# Nanobody edits at the interface with a Sel1 repeat protein

The target was a Sel1 repeat family protein from unclassified Limnohabitans.

Target sequence: MRGESITLSPLFQSVPEEIQWHQTDANLGYTKAQHRLGLLYLESAIDAGELYQAYKWLFISVALGNETARYDLVEVNTRLDYDQINEAYQLAEDWFEEKFDEEFERDESSWSLELLKWRFALPLVN

Starting nanobody: DVQLQESGGGLVQAGGSLRLSCAASGSTSFFILRGWWRQAPGKEREFVARILQGGRTKLADSVKGRFTISIDSAENTLALQMNRLKPEDTAVYYCFAFGGQNYWGQGTQVTVSS

Modelled complex:
């Protein structure tokens, strides 16, 4: 898999519109939406903030099991220096902490990893 | 392929201390969090502590102030320092990691006698 430019989906009139469209599914844990969102930020990046968003969503997609996003994550990594990578990684870690805190608050006595399957589309193994 | 292996369990008197360790065989570069869960006889598995890859921690209320979770970056091992142990801490302790999928260790027995 190589990190080539992506084409705006014909269902949308602009990259910002398609970015907005994928936010809900990406936040629900759908790894294909996360991957697409990361690529949209990467290809349309004007400044470091958009590269941080690209890194965030590509990292999350890989971490949730979408290995095809790894090559694009490596590409973003080459465009950032060490401090920028740390900052972008913090965005991904903040996202995961928020999701884990939501699950913990639902069941304070124990974490129910079966609920993570639904929210993050992960296989749960014991 | 990642496998987790716990060590450090055993029998200890109330008020004593134990240190559990969990080593991973294979790459851990995409782990988001690692942690410890425990299961006492006749009870459901319950959360003990977790640590995010960036070092932020969370502990169950029942162990706050007594247990500490950490990662030794040089050894790439997860640790649980358990101090002032109580009989109610008796359980099988499971190492857990999350990244792409869930990984569980086989568990190590901790028994706290009064």
């Amino acid at each position: 898999m190589r990190g080539e430019s992506i084409t705006l989906s014909p269902l949308f009139q602009s990259v910002p519109e398609e970015i907005q469209w994928h936010q809900t599914d990406a936040n629900l844990g759908y790894t294909k939406a996360q991957h697409r969102l990361g690529l949209l930020y990467l290809e349309s990046a004007i400044d470091a903030g958009e590269l941080y968003q690209a890194y965030k969503w590509l990292f999350i997609s890989v971490a949730l099991g979408n290995e095809t996003a790894r090559y694009d994550l490596v590409e973003v990594n080459t465009r950032l220096d060490y401090d920028q990578i740390n900052e972008a990684y913090q965005l991904a870690e903040d996202w995961f902490e928020e999701k884990f805190d939501e699950e913990f608050e639902r069941d304070e006595s124990s974490w129910s990893l079966e609920l993570l399957k639904w929210r993050f589309a992960l296989p749960l193994v014991n | 392929d990642v496998q987790l292996q716990e060590s450090g369990g055993g029998l200890v008197q109330a008020g004593g201390s134990l240190r559990l360790s969990c080593a991973a065989s294979g790459s851990t570069s995409f782990f988001i969090l690692r942690g410890w869960w425990r299961q006492a006889p006749g009870k459901e598995r319950e959360f003990v502590a977790r640590i995010l890859q960036g070092g932020r921690t969370k502990l169950a209320d029942s162990v706050k102030g007594r247990f500490t979770i950490s990662i030794d970056s040089a050894e790439n091992t997860l640790a649980l320092q358990m101090n002032r142990l109580k009989p109610e801490d008796t359980a099988v302790y499971y190492c857990f990691a999350f990244g792409g999928q869930n990984y569980w260790g086989q568990g190590t027995q901790v028994t706290v006698s009064s």

All structures were predicted, and the binding outcomes were computed from them rather than measured.

## The CDR1 loop

On this prediction, I32V (numbered sequentially along the chain) would make binding stronger. The starting nanobody had no reliable placement on the target, whereas the variant settled with its Val32 against target Phe96. Valine is one carbon smaller than isoleucine, which suggested that the site suited a compact nonpolar group. This variant became the template, the design on which further edits were made.

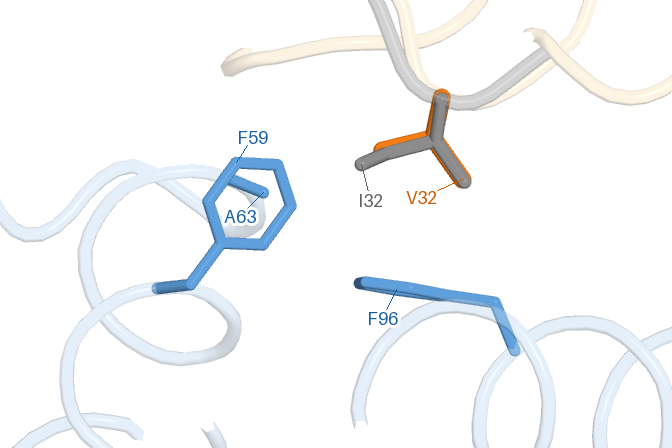
I32V beside target Phe59, Ala63 and Phe96, with the old side chain in gray, the new one in orange and target residues in blue. The close-ups each come from a single predicted structure, whose polar contacts are dashed; only those that persist from model to model count as bonds in the text.

## CDR2 and the facing helix

The variant with Q53T and K58L, set against the template, was predicted to be a far weaker binder. Binder Gln53 had only grazed target Tyr89 and Glu93, but Lys58 had formed a salt bridge with target Asp101. The variant could not be placed reliably. Losing the charge pair was a plausible cause, although neither edit was tested alone.

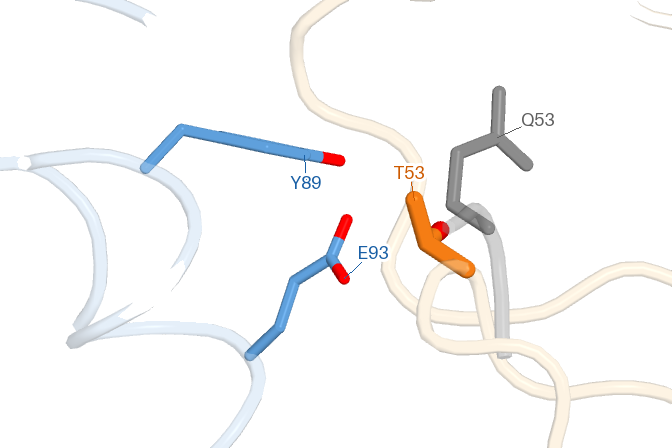
Q53T with target Tyr89 and Glu93.

Here L52V sharply lowered predicted binding. Binder Leu52 had rested against target Glu93 and Glu97, and with valine no convincing complex emerged. The shorter side chain may have failed to reach the nonpolar stems of these glutamates.

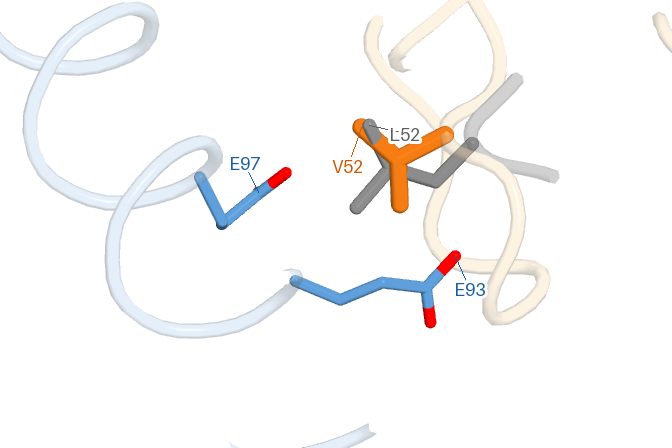
L52V beside target Glu93 and Glu97.

In the predictions, R56K together with the CDR3 edit F98N appeared to compromise binding severely. Binder Arg56 had formed salt bridges with target Glu93, Asp94 and Glu97, while binder Phe98 lay against target Leu64. The variant had no dependable pose. Lysine keeps the charge but lacks arginine's broad hydrogen-bonding head, and asparagine gives up a nonpolar ring, so either edit could have contributed.

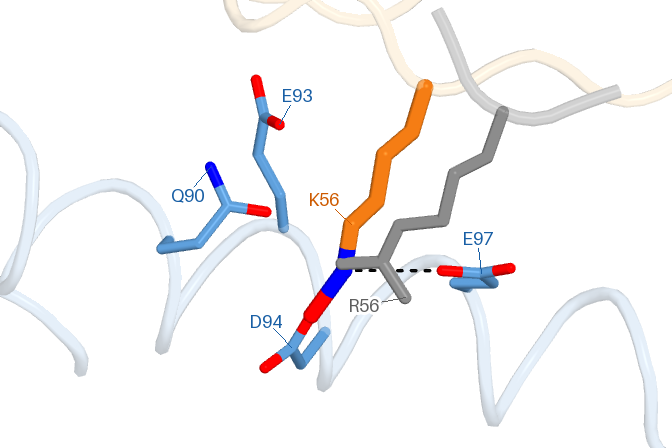
R56K with target Gln90, Glu93, Asp94 and Glu97.

As modelled, G54D would make binding much weaker. The backbone of binder Gly54 had hydrogen-bonded to target Glu93, and the aspartate variant found no clear placement. An added side chain, particularly a negative one, probably fitted poorly against this acidic surface.

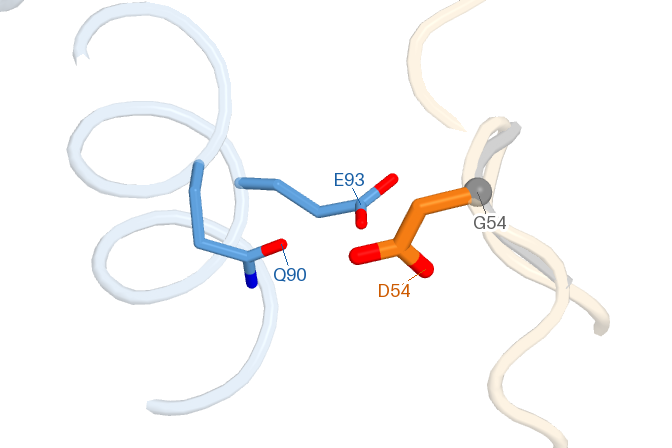
G54D laid onto the template's pose, with target Gln90 and Glu93.

The R56T variant was a far weaker predicted binder than the template. Threonine, short and neutral, could not replace arginine's salt bridges to target Glu93, Asp94 and Glu97, and no reliable complex remained. This single edit pointed to binder Arg56 as an electrostatic anchor.

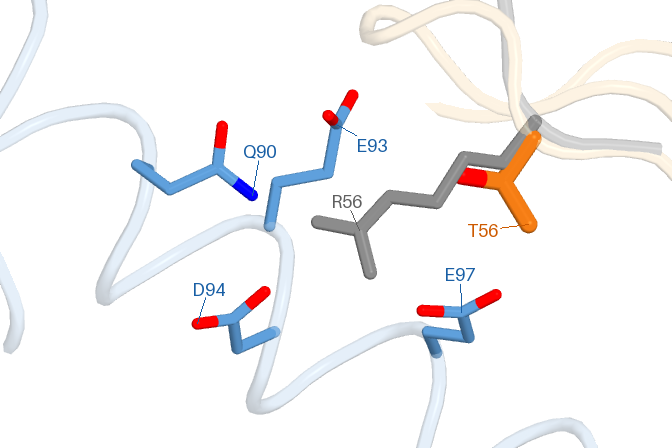
R56T laid onto the template's pose, with target Gln90, Glu93, Asp94 and Glu97.

Here G54Y greatly lowered computed binding. The pose in which binder Gly54 bonded to target Glu93 again gave way to an uncertain one. Because neutral tyrosine failed as aspartate had, limited room or a need for glycine's backbone flexibility seemed a better explanation than charge alone.

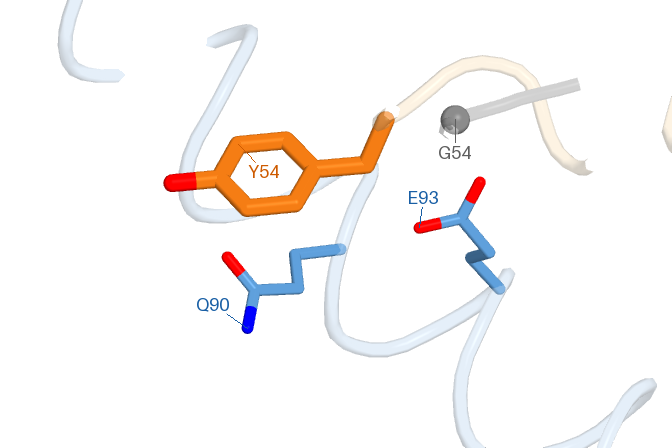
G54Y beside target Gln90 and Glu93.

## The CDR3 loop

In the model, G99F appeared to boost binding substantially. Binder Gly99 had scarcely reached target Ala63, whereas phenylalanine packed against both Ala63 and Phe59, probably burying more nonpolar surface. The pose shifted: binder Phe30 met target Tyr89 and binder Asn102 hydrogen-bonded to the backbone of target Lys117, while binder Phe98 left target Leu64. G99F joined I32V in the template.

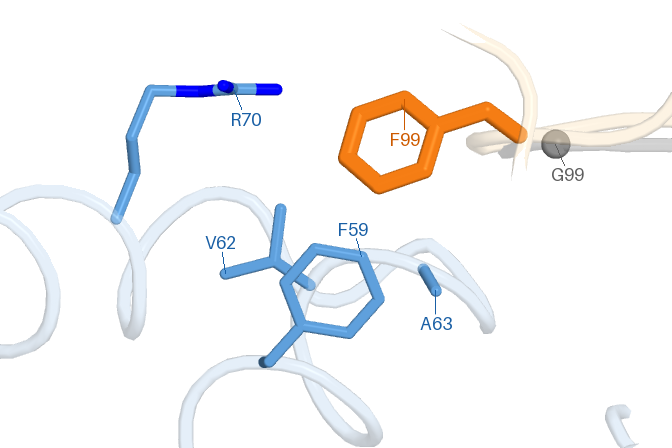
G99F with target Phe59, Val62, Ala63 and Arg70.

## CDR1 and CDR2 around target Phe96 and Phe100

On this prediction, R50K in CDR2 would make binding far weaker. Binder Arg50 had formed a salt bridge with target Glu97 and leaned on Phe100. In a shifted pose, lysine kept the Phe100 contact but lost the bridge, bonding instead to the backbone of target Arg119, near that residue's positive charge. Binder framework residues Trp37 and Phe47 also left target Phe100. Charge alone seemed insufficient at this position.

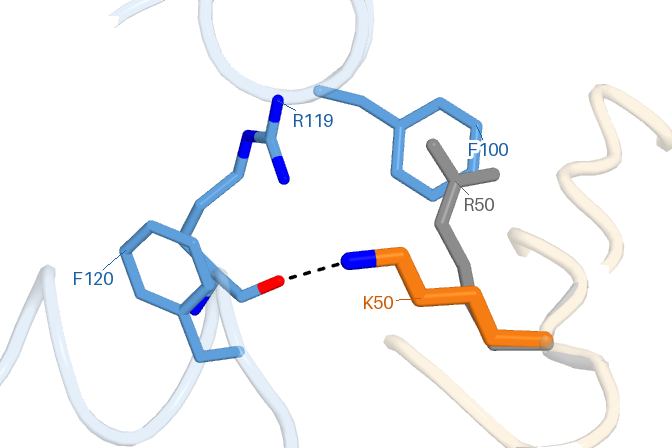
R50K with target Phe100, Arg119 and Phe120, the old binder laid onto the new pose.

The variant combining L33S in CDR1 with G54Y was expected to bind much more weakly than the template. Binder Leu33 had packed against target Phe100, and binder Gly54 had bonded to target Glu93, but the variant had no trustworthy pose. Since G54Y had already failed alone, the effect of serine remained unknown.

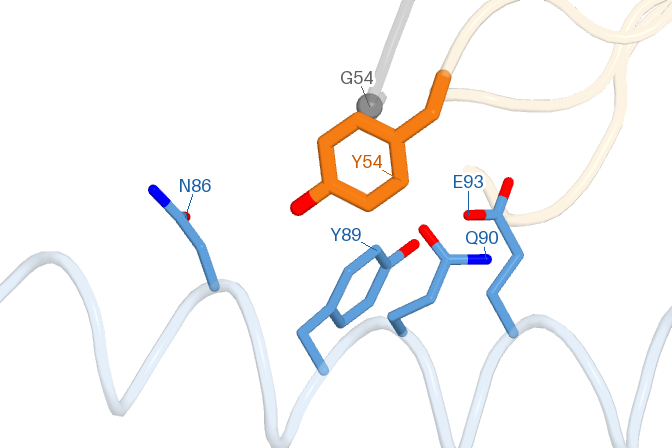
G54Y with target Asn86, Tyr89, Gln90 and Glu93.

Here V32T steeply lowered modelled binding. Binder Val32 had sat against target Phe59 and Phe96, and with threonine the placement became uncertain. The two side chains are similar in shape, so the likely cost was a polar hydroxyl among aromatic rings.

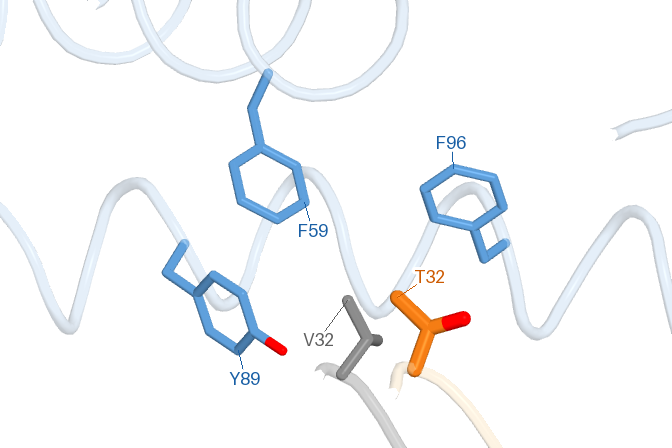
V32T beside target Phe59, Tyr89 and Phe96.

By computation, R50Y appeared to compromise binding heavily. Tyrosine retained target Phe100, reached Trp111 and hydrogen-bonded to Asp101, but the salt bridge to Glu97 was gone. The binder shifted, gaining contacts with target Phe104 while its Trp37 lost target Phe100, Leu122 and Pro123. Both replacements of Arg50 thus suggested that its bridge helped set the binder's orientation.

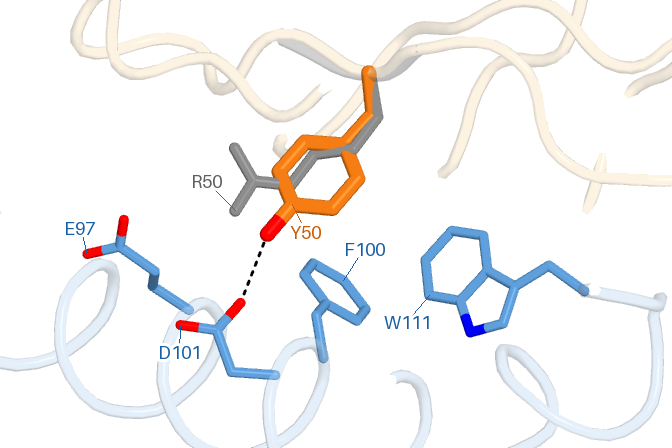
R50Y with target Glu97, Phe100, Asp101 and Trp111, the old binder laid onto the new pose.

## Contacts across the three loops

As predicted here, L52I in CDR2 with G100T in CDR3 would make binding much weaker. Binder Leu52 had lain along target Glu93 and Glu97, and binder Gly100 had shared a backbone-to-backbone hydrogen bond with target Ala63. The variant could not be positioned with confidence. Both new side chains branch close to the backbone and may have strained their loops, but their effects were not separated.

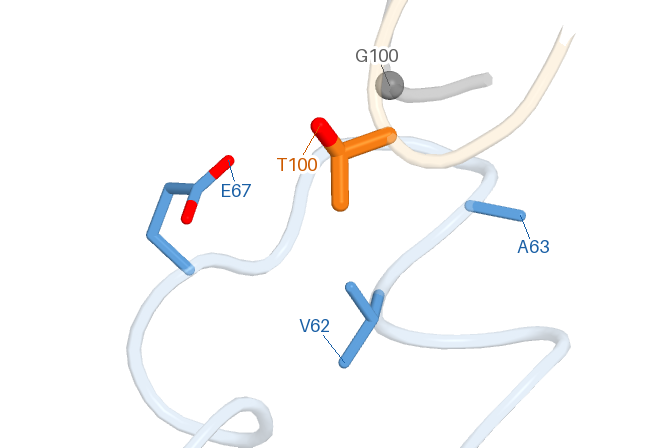
G100T with target Val62, Ala63 and Glu67.

The variant with L33M and L52F, set against the template, was a stronger predicted binder. Binder Met33 kept target Phe100 and added Trp118, while binder Phe52 kept target Glu93 and Glu97 and added Phe96. Elsewhere, binder Phe98 regained target Leu64, Val32 traded target Phe96 for Tyr89, and Trp37 traded target Leu122 and Pro123 for Ala121. Greater reach toward aromatic residues may have helped, though neither edit could be credited alone. Both entered the template.

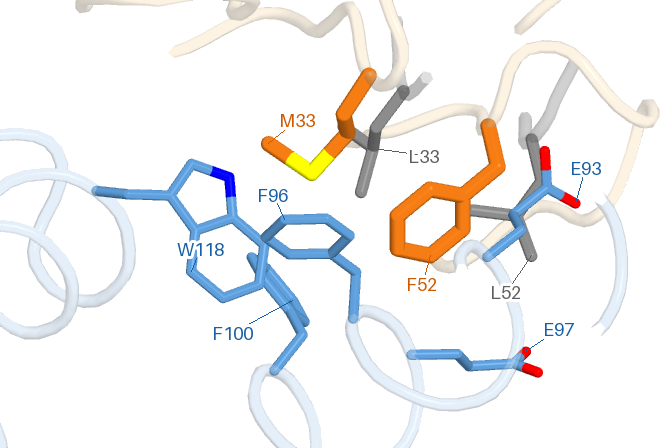
L52F and L33M with target Glu93, Phe96, Glu97, Phe100 and Trp118.

Here K58M with F98W greatly lowered predicted binding. Binder Lys58 had contacted target Phe100 and paired with Asp101, whereas methionine, in a shifted pose, met target Phe104. Binder Phe98 had nestled among target Ala63, Leu64, Phe96 and Trp118, of which tryptophan kept only Phe96. The lost charge, the bulkier ring or both could have displaced the binder.

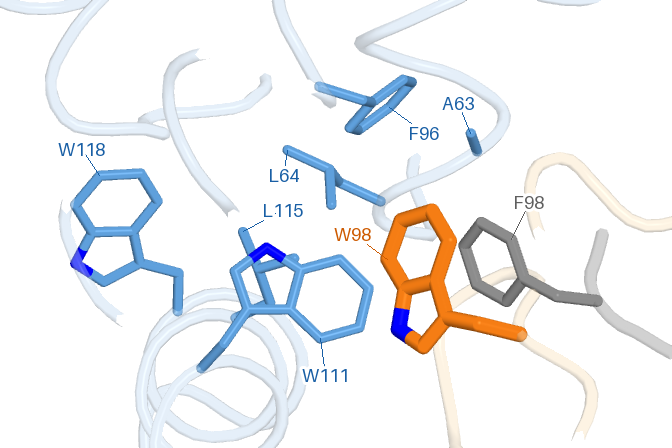
F98W with target Ala63, Leu64, Phe96, Trp111, Leu115 and Trp118.

Modelled on the updated template, V32T again appeared to compromise binding severely. Valine had touched target Phe59 and Tyr89, while threonine met target Phe96 instead. As the pose moved, binder Phe98 lost target Ala63 and binder Asn102 lost its bond to target Lys117. The repeat supported a preference for a nonpolar residue here.

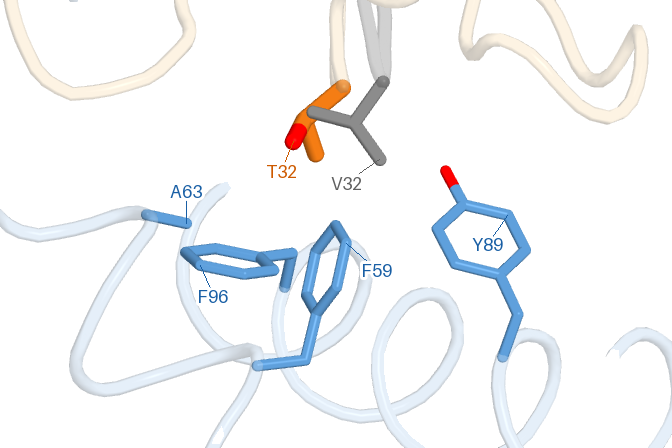
V32T with target Phe59, Ala63, Tyr89 and Phe96.

On this prediction, G100P would make binding far weaker. Binder Gly100 had been joined to target Ala63 by a main-chain hydrogen bond, and the proline variant lacked a credible pose. Proline has no amide hydrogen and restricts the backbone, either of which could have disrupted this close approach.

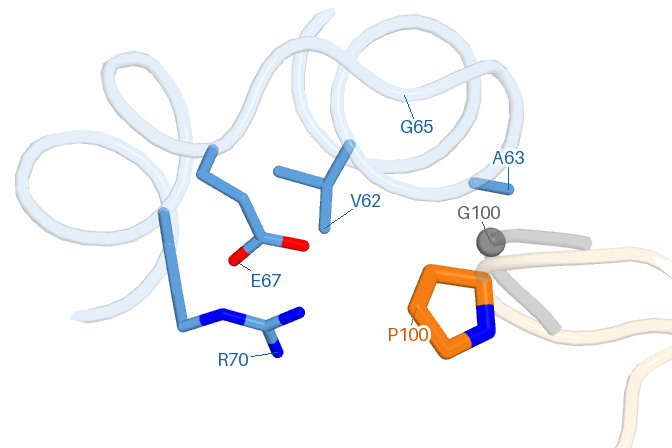
G100P with target Val62, Ala63, Gly65, Glu67 and Arg70.

The M33G variant was computed to be a much weaker binder than the template. Methionine had spanned target Phe100 and Trp118, whereas glycine made no consistent contact. The salt bridge from binder Arg50 to target Glu97 also disappeared, among other rearrangements, suggesting that Met33 supported nearby interactions as well as its own.

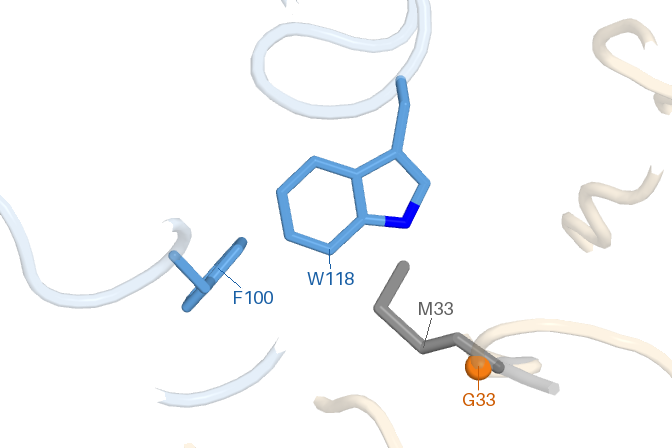
M33G beside target Phe100 and Trp118.

Here the CDR3 edits F96Y and F99L together sharply lowered expected binding. The binder's Phe96 had packed against target Trp118 and Ala121, which tyrosine only brushed. Binder Phe99 had covered target Phe59, Val62 and Ala63, of which leucine retained only Ala63. Looser nonpolar packing was the likely cause, although each edit's share was unresolved.

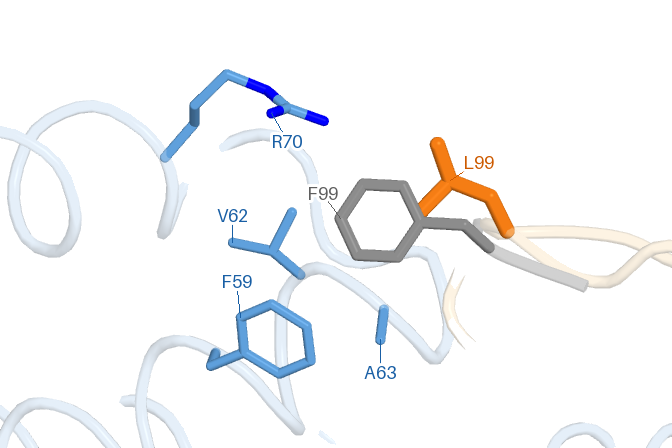
F99L with target Phe59, Val62, Ala63 and Arg70.

## The interface as a whole

The best design carried I32V, L33M, L52F and G99F. It had a confidently modelled interface and was predicted to bind far better than the starting nanobody.

Final sequence: DVQLQESGGGLVQAGGSLRLSCAASGSTSFFVMRGWWRQAPGKEREFVARIFQGGRTKLADSVKGRFTISIDSAENTLALQMNRLKPEDTAVYYCFAFFGQNYWGQGTQVTVSS

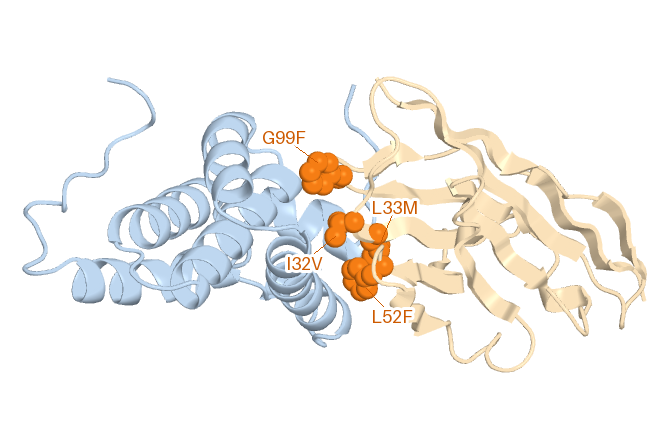
The final complex, with the target in pale blue, the binder in pale orange and side chains that differ from the start as orange spheres.

On the target's nonpolar surface, the predictions favored a compact valine at binder position 32, a long hydrophobic side chain at 33, and phenylalanine at 99 over target Phe59, Val62 and Ala63. Phenylalanine at 52 was favored in combination with Met33. Binder Phe96 and Phe98 added packing around target Trp118, although they were only changed in paired edits. Binder Phe30, Trp37, Phe47 and Trp104 also made contact but were never varied.

Along the target's acidic stretch of Glu93, Asp94, Glu97 and Asp101, the predictions favored arginine at binder positions 50 and 56 and, less certainly, lysine at 58. They also favored glycine at binder positions 54 and 100, where the backbone itself bonded to the target.

The changes to avoid, on these predictions, were replacing those glycines, removing the salt bridges, shortening the side chains at 33 or 52, and adding polarity at 32. Even the conservative edits R50K and V32T carried large predicted costs, so preserving only charge or only shape was not enough.